# Fitting an antibody to an acidic loop of oncomodulin

The antibody Fv studied here covers a stretch of helix on oncomodulin and the aspartate-rich loop that follows it. The structures are computed, and each outcome reflects a prediction about the interface rather than a measured affinity.

Target sequence: MSITDILSADDIAAALQECQDPDTFEPQKFFQTSGLSKMSASQLKDIFQFIDNDQSGYLDEDELKYFLQRFQSDARELTESETKSLMDAADNDGDGKIGADEFQEMVHS

Starting design: VH: QVQLVQSGAEVKKPGASVKVSCKASGYTSTDAFMHWVRQAPGQGLEWMGRISVDFGLTKYAPRLQDRVTMTRDTSTSTVYMELSSLRSEDTAVYYCARSERGKGSGMPVWGQGTTVTVSS VL: DVVMTQSPLSLPVTLGQPASISCKSSQSLAREGRPTSLNWFQQRPGQSPRRLIYKVSNRDSGVPDRFSGSGSGTDFTLKISRVEAEDVGVYYCMQFIHLPYTFGQGTRLEIK

Backbone model:
């Protein structure tokens, strides 16, 4: 599947433009502008599987820094602060990994 | 060894607020959450919420989210839990508990507890 | 909310005999590619809770090997192979997967 099968290319571009500068990424704003916040549980599961590059069933901090690049390949990396903040928002049990259900919960929070 | 030391016992009237502190020491990482859990007399445990130590991000139990506020002071390694509009059913021992990322899930380290009594 | 149901709620045991405590969740705690964050706590009289078991079956540091945890999905068990006098207290299971985090109602272990 392509990410643009689910999300609007224009919405993705707008979301990335809003956080193009380092340390300006705000997860909830990104989810709203990109259209992620409007997606169903099934659609978010599909998006998560697309983001989960190694199909491990989870995202760790090393994968999470490339979060924006999953939506557009030339997007910037998240800063260390942004990566840790996103991990804190999503990692419910503190194991350093974000699963599909935690991703969905964070997007709809 | 990580230690959590809580502020002393409080007696409050209905409608008041209480603010309990929890000071951490002996940790090697600030990539952690501080949780608050309460226990009414003779009852079980109720999770109230958590705060990210590094970022101050909070998640609250829905039953309490309108009345609970958690904050932290990184300079003193102290977190605070404030519960407003107290009722007699808020009489409980309030515990802080700390979890560090990657150290297994749950709350391995607990404070000594703070008794809050709400007298009608 | 995920409801955690323990049985029995009261567990009188003869010293040296085994004990078993059941914990059932109202929905599956299984996760793809990740351990189940289901923990067990012990609360001795007048003390703070103490973590015994994390991620279903891992003993915490300093926990005697007579304690063991097992289970999956919705059904979990804490076992004590030979109960000692120091084991008196209340035992709680807790899930750390779905907000709000929830505890079982507790099982009071007593020596008869």
């Amino acid at each position: 599947m392509s990410i643009t099968d689910i999300l609007s290319a224009d919405d993705i571009a707008a979301a990335l433009q809003e956080c193009q500068d380092p340390d300006t990424f705000e997860p909830q704003k990104f989810f709203q502008t990109s259209g992620l916040s409007k997606m169903s549980a099934s659609q978010l599961k599909d998006i998560f599987q697309f983001i989960d590059n190694d199909q491990s069933g989870y995202l760790d901090e090393d994968e999470l820094k490339y979060f924006l690049q999953r939506f557009q390949s030339d997007a910037r990396e998240l800063t260390e602060s942004e990566t840790k903040s996103l991990m804190d928002a999503a990692d419910n049990d503190g194991d350093g990994k974000i699963g599909a259900d935690e991703f969905q919960e964070m997007v709809h929070s | 060894q990580v230690q959590l030391v809580q502020s002393g016992a409080e007696v409050k009237k209905p409608g008041a607020s209480v603010k309990v502190s929890c000071k951490a020491s002996g940790y090697t990482s600030t990539d952690a959450f501080m949780h608050w859990v309460r226990q009414a007399p003779g009852q079980g445990l109720e999770w109230m919420g958590r705060i990210s130590v590094d970022f101050g991000l909070t998640k609250y139990a829905p039953r309490l989210q309108d009345r609970v506020t958690m904050t932290r002071d990184t300079s003193t390694s102290t977190v605070y839990m404030e519960l407003s509009s107290l009722r007699s059913e808020d009489t409980a021992v309030y515990y802080c508990a700390r979890s560090e990322r990657g150290k297994g899930s749950g709350m391995p380290v607990w404070g000594q507890g703070t008794t809050v009594t709400v007298s009608s | 909310d995920v409801v955690m149901t323990q049985s029995p709620l009261s567990l009188p045991v003869t010293l040296g005999q085994p004990a078993s405590i059941s914990c059932k969740s109202s929905q599956s705690l299984a996760r793809e590619g990740r351990p189940t964050s289901l923990n067990w706590f012990q609360q001795r009289p007048g003390q703070s809770p103490r973590r015994l078991i994390y991620k279903v079956s891992n003993r915490d540091s300093g926990v005697p090997d007579r304690f063991s945890g097992s289970g999956s999905g919705t059904d979990f068990t804490l076992k004590i192979s030979r109960v000692e006098a120091e084991d008196v207290g209340v035992y709680y299971c807790m899930q750390f997967i779905h907000l709000p985090y929830t505890f079982g109602q507790g099982t009071r272990l007593e020596i008869k």

Binder residues carry H: (heavy chain) or L: (light chain), and target residues have no prefix. Numbering runs sequentially along each chain. The helix spans S81 to A89, and the loop continues through D91 to G99.

## Mutant 1

Q: What do H:S52N, H:K59R, H:S105L and L:F96S do together?

A: Computed binding stays about level, and the starting design is kept. H:N52 preserves the hydrogen bond to D88, while H:R59 holds the A89 backbone and adds a bond to N92. H:L105 rests against G94 and D95 instead of D93, and position L:96 remains peripheral. Elsewhere, H:D31 gains a salt bridge to K84, but H:F55 and L:S37 lose contacts, so gains and losses may cancel.

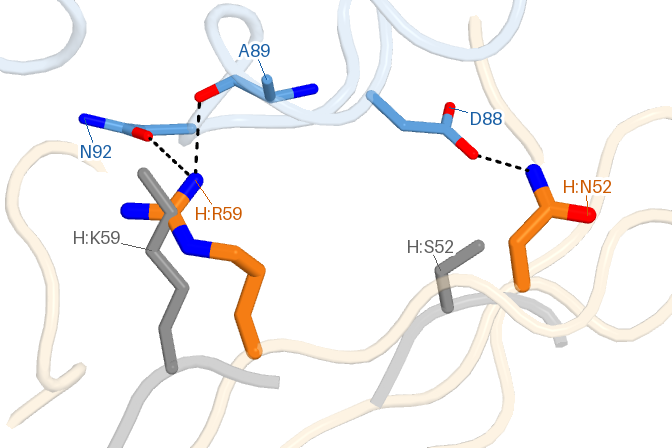
H:K59R and H:S52N near D88, A89 and N92, with old side chains gray, new ones orange and target residues blue. Throughout, dashed lines are the polar contacts of just the one model drawn; the description keeps to bonds found in a majority of the models.

## Mutant 2

Q: How does H:R50Q, in CDR-H2, fare?

A: It comes out far behind in the prediction. The arginine hydrogen-bonds to the N92 backbone, whereas the glutamine mutant cannot be placed reliably on the target. A shorter, neutral side chain may be unable to anchor this acidic loop.

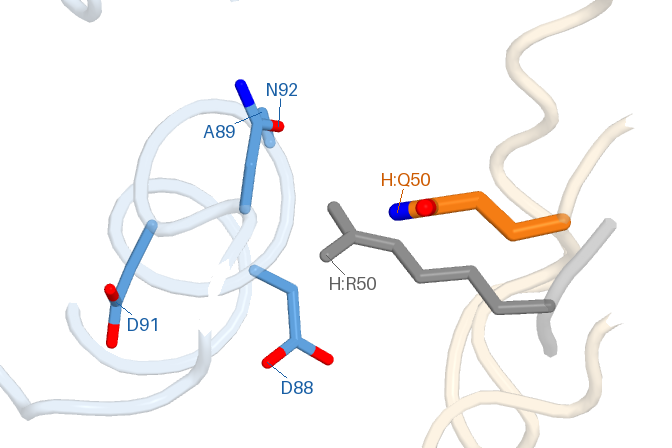
H:R50Q beside target D88, A89, D91 and N92.

## Mutant 3

Q: What follows from L:R31M, in CDR-L1?

A: This mutant is expected to be a weaker binder. The arginine forms salt bridges with D93 and E102, and with methionine no dependable bound structure emerges. A nonpolar side chain is plausibly a poor neighbour for these carboxylates.

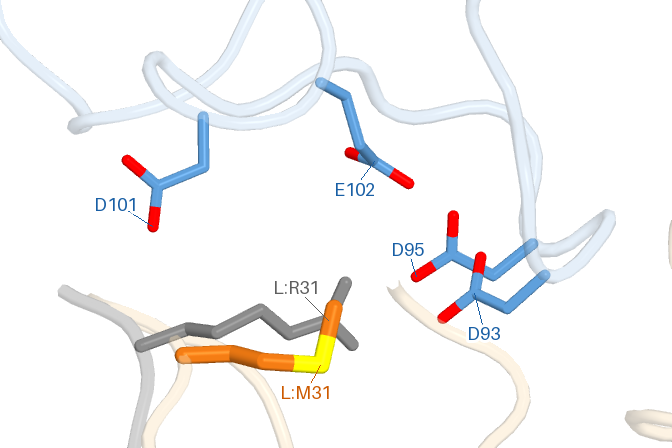
L:R31M with target D93, D95, D101 and E102.

## Mutant 4

Q: What is the effect of H:L57V, in CDR-H2?

A: Computed binding goes up, and the edit is carried forward. Leucine contacts only A89, while valine sits against S85, D88 and A89. Its compact, branched shape seems to fit the helix more closely, although H:F55 loses contact with S85 and D88, and H:R101 with M87.

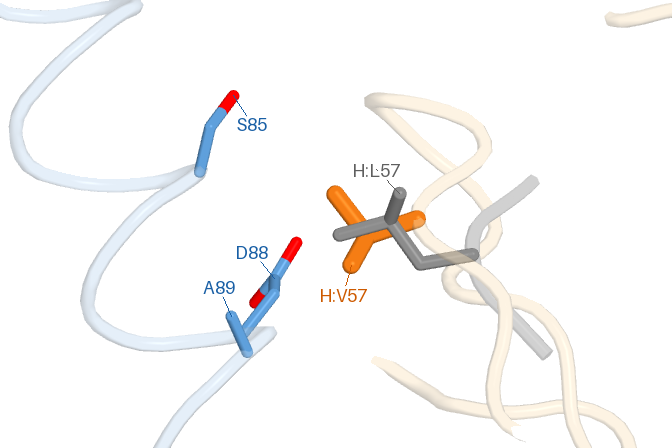
H:L57V next to target S85, D88 and A89.

## Mutant 5

Q: How does H:F55Q, also in CDR-H2, compare with the best design so far?

A: It comes out far ahead in the prediction and is adopted. Phenylalanine lies against S81 and K84. Glutamine keeps those contacts and adds hydrogen bonds to S81 and S85. The likely reason for the gain is that an amide can pair with serines on this polar helix face, which a phenyl ring merely covers.

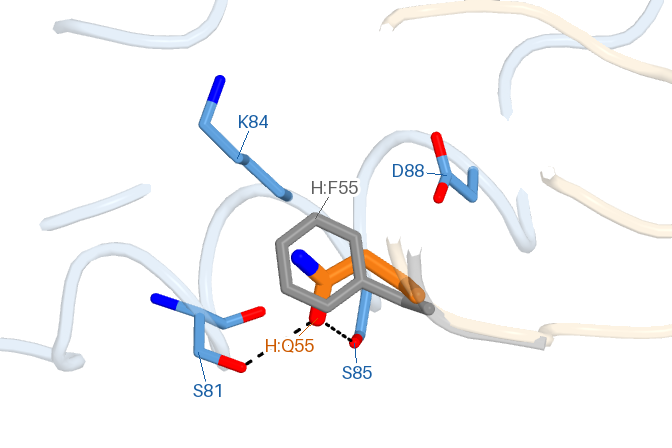
H:F55Q with target S81, K84, S85 and D88.

## Mutant 6

Q: What happens when H:F33N, H:D54L, H:S105R and L:R31K are combined?

A: Computed binding goes down sharply. The contact between H:F33 and D88 disappears, and none of the new heavy-chain residues engages the target steadily. L:K31 keeps the salt bridge to D93, but L:R34 loses its own, and H:R50 releases the D91 and N92 backbone. New contacts from H:R101 do not compensate. No single edit can be blamed.

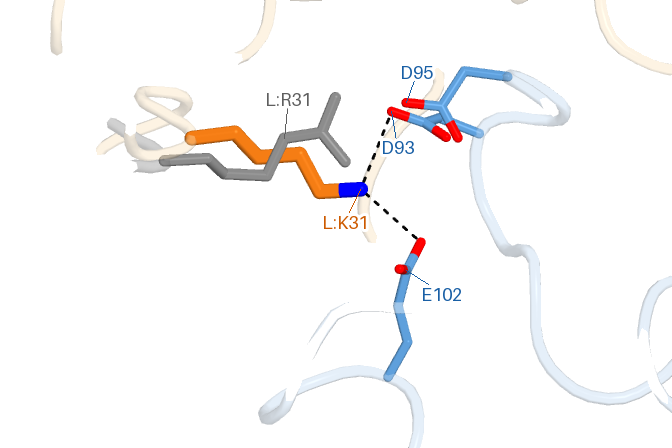
L:R31K near target D93, D95 and E102.

## Mutant 7

Q: What does L:L99F do in CDR-L3?

A: The prediction hardly moves, so leucine stays. Leucine rests on N92, whereas phenylalanine only grazes N92 and E105, and H:K59 loses its packing against A89. The larger ring apparently finds no pocket to fill.

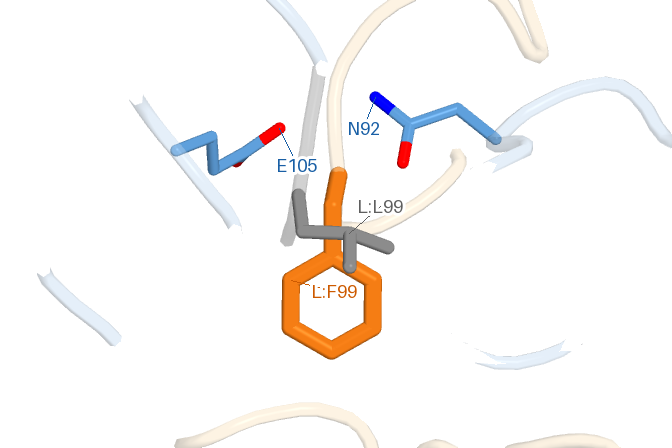
L:L99F beside target N92 and E105.

## Mutant 8

Q: How do H:K59W, H:R101T, L:R31Y and L:Y101A fare as a set?

A: The result is expected to be a much weaker binder. Salt bridges from H:R101 to D88 and from L:R31 to D93 vanish. So do hydrogen bonds from H:K59 and L:Y101 to the backbone of A89 and N92, respectively. The replacements make faint contact at most. Losing polar contacts on both helix and loop probably explains the drop, though the edits cannot be separated.

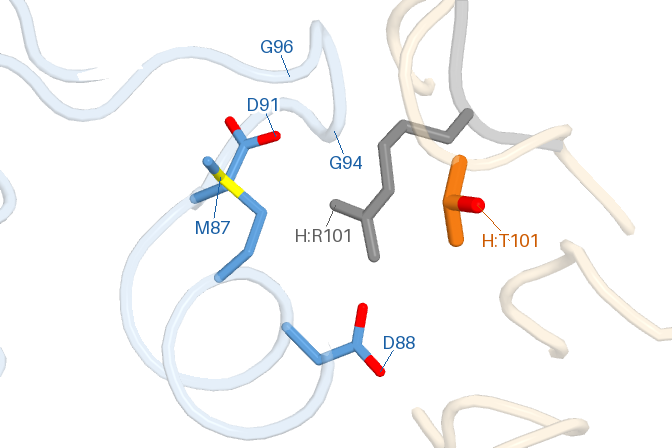
H:R101T among target M87, D88, D91, G94 and G96.

## Mutant 9

Q: What comes of L:H98Q, in CDR-L3?

A: Computed binding is essentially unchanged, and the best design so far stands. Histidine has no stable target contact and glutamine just brushes N92, suggesting that this side chain contributes little.

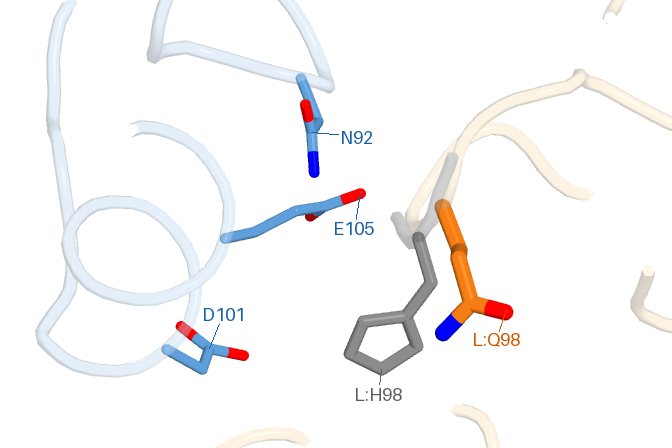
L:H98Q with target N92, D101 and E105.

## Mutant 10

Q: What does H:R101Q do in CDR-H3?

A: It falls far behind in the prediction. Glutamine still reaches D88, but a neutral hydrogen bond replaces arginine's salt bridge. This single edit suggests that positive charge, perhaps along with arginine's length, matters where the helix meets the acidic loop.

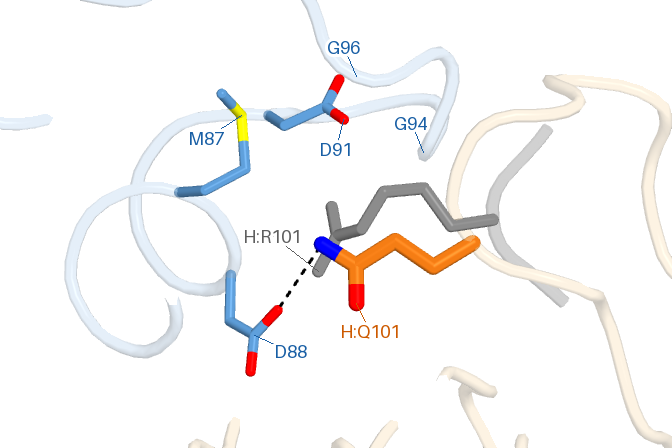
H:R101Q near target M87, D88, D91, G94 and G96.

## Mutant 11

Q: How does L:H98S, in CDR-L3, compare?

A: It draws level in the prediction and is not adopted. Serine skims N92, where histidine has no lasting contact. The position appears too peripheral for side-chain size to matter much.

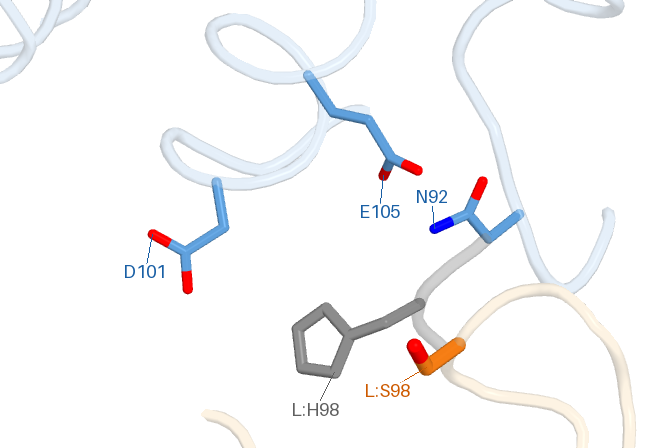
L:H98S beside target N92, D101 and E105.

## Mutant 12

Q: What is the effect of H:K59M, in CDR-H2?

A: Binding is expected to be about the same, and lysine is kept. Lysine lies against A89 and hydrogen-bonds to its backbone, while methionine scarcely reaches it. That bond seems dispensable, perhaps because water can take its place.

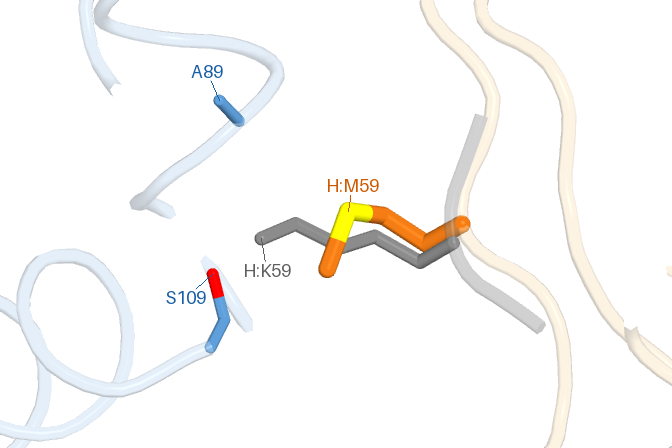
H:K59M with target A89 and S109.

## Mutant 13

Q: What happens with H:S52K, in CDR-H2?

A: Computed binding drops steeply. Serine nestles against D88 and hydrogen-bonds to it. Lysine makes a salt bridge there but brings its positive charge close to K84. H:Q55 also loses its bonds to S81 and S85, and H:R50 its bond to the D91 backbone. Repulsion and extra bulk probably outweigh the new ion pair.

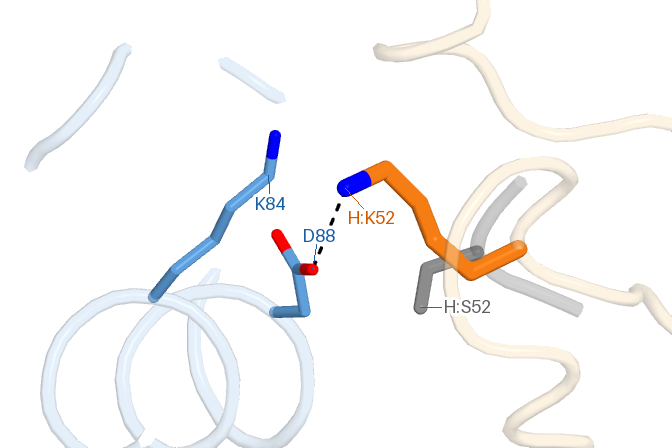
H:S52K next to target K84 and D88.

## Mutant 14

Q: What do H:D31G, H:R50S, H:E100R and H:G102Y do together?

A: They come out far behind in the prediction, with no trustworthy bound arrangement to inspect. Beforehand, H:R50 bonds to the backbone of D88, D91 and N92, and H:G102 to that of G94, while H:D31 and H:E100 make little or no contact. Mutant 2 makes the loss of H:R50 a reasonable suspect, but the other edits may contribute.

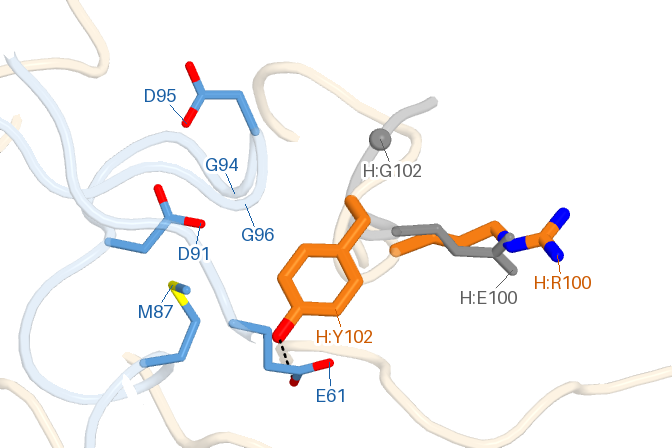
H:G102Y and H:E100R near target E61, M87, D91, G94, D95 and G96.

## Mutant 15

Q: How does L:R31H, in CDR-L1, fare?

A: Computed binding holds roughly steady, and arginine remains. Histidine gives up the D93 salt bridge and only brushes D101, while H:R50, L:R34 and L:S37 also lose contacts. The contacts do not explain this tolerance. Histidine's polarity may suit the site better than methionine does, though the two are tested in different backgrounds.

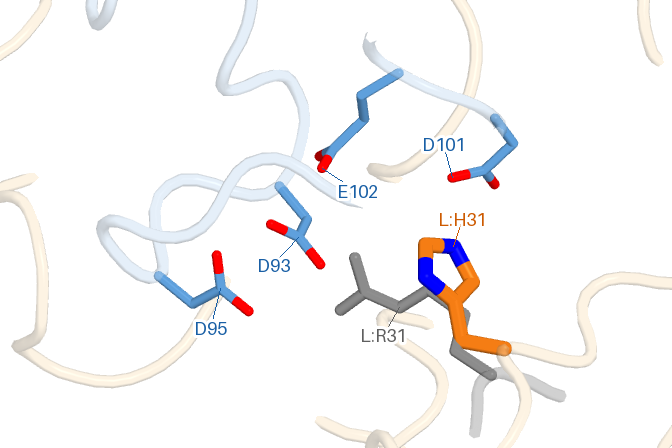
L:R31H with target D93, D95, D101 and E102.

## Mutant 16

Q: What results from H:G102H, L:P35D, L:F96G and L:H98Q together?

A: This mutant is expected to be a stronger binder, and all its edits are kept. In CDR-H3, H:H102 retains glycine's backbone bond to G94, adds a hydrogen bond to E61, and lies against E61 and G96. L:D35 comes just within reach of D93, L:G96 gives up phenylalanine's closer contact there, and L:Q98 has no steady partner.

Nearby, H:S105 settles against D93 and the L:G33 backbone bonds to K97, while L:S37 loses its bond to D93. The histidine's contacts offer a plausible explanation, but no mutant isolates that edit.

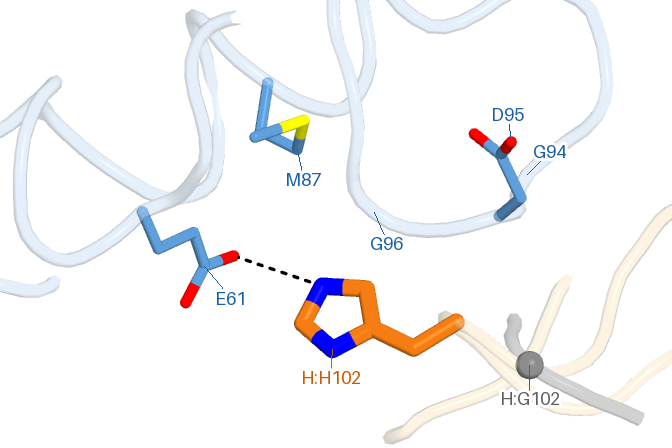
H:G102H among target E61, M87, G94, D95 and G96.

## The resulting design

Mutant 16 is the best design overall, far ahead of the start in the prediction. It carries H:L57V, H:F55Q, H:G102H, L:P35D, L:F96G and L:H98Q. Its interface is modelled with confidence, although whether it really binds is unknown.

Final sequence: VH: QVQLVQSGAEVKKPGASVKVSCKASGYTSTDAFMHWVRQAPGQGLEWMGRISVDQGVTKYAPRLQDRVTMTRDTSTSTVYMELSSLRSEDTAVYYCARSERHKGSGMPVWGQGTTVTVSS VL: DVVMTQSPLSLPVTLGQPASISCKSSQSLAREGRDTSLNWFQQRPGQSPRRLIYKVSNRDSGVPDRFSGSGSGTDFTLKISRVEAEDVGVYYCMQGIQLPYTFGQGTRLEIK

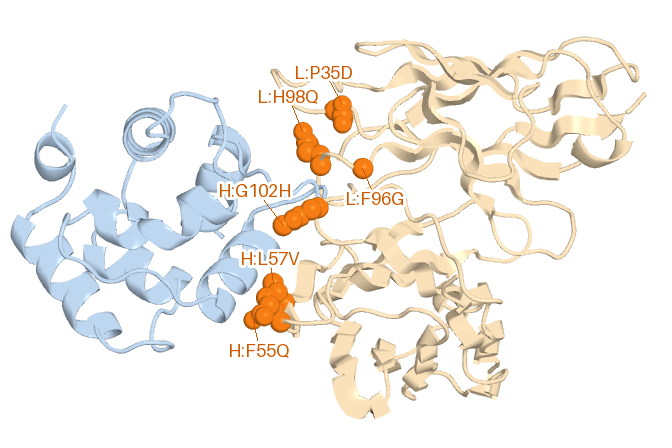
The final complex, with the target pale blue, the binder pale orange and side chains that differ from the start as orange spheres.

## What this target wants from a binder

Around the acidic loop, the predictions favor well-placed arginines. H:R50 holds the backbone of D88, D91 and N92, and H:R101 pairs with E61 and D88. Glutamine at either position sharply lowers computed binding. L:R34 bridges to D91, D93, D95 and E102, though no edit tests it. The CDR-H3 backbone bonds to D93 and G94, and L:Y101 to the N92 backbone. Histidine at H:102 reaches E61, but is supported only as part of a combination.

Along the helix, the predictions favor compact or neutral polar side chains: glutamine at H:55 for S81 and S85, valine at H:57 for a close fit, and serine at H:52 beside D88. Positions H:59, L:98 and L:99 tolerate the single edits tried.

They disfavor removing the arginine at H:50 or H:101, putting methionine at L:31, and placing lysine at H:52. Even on this acidic surface, an added positive charge needs room and should stay clear of the target's K84.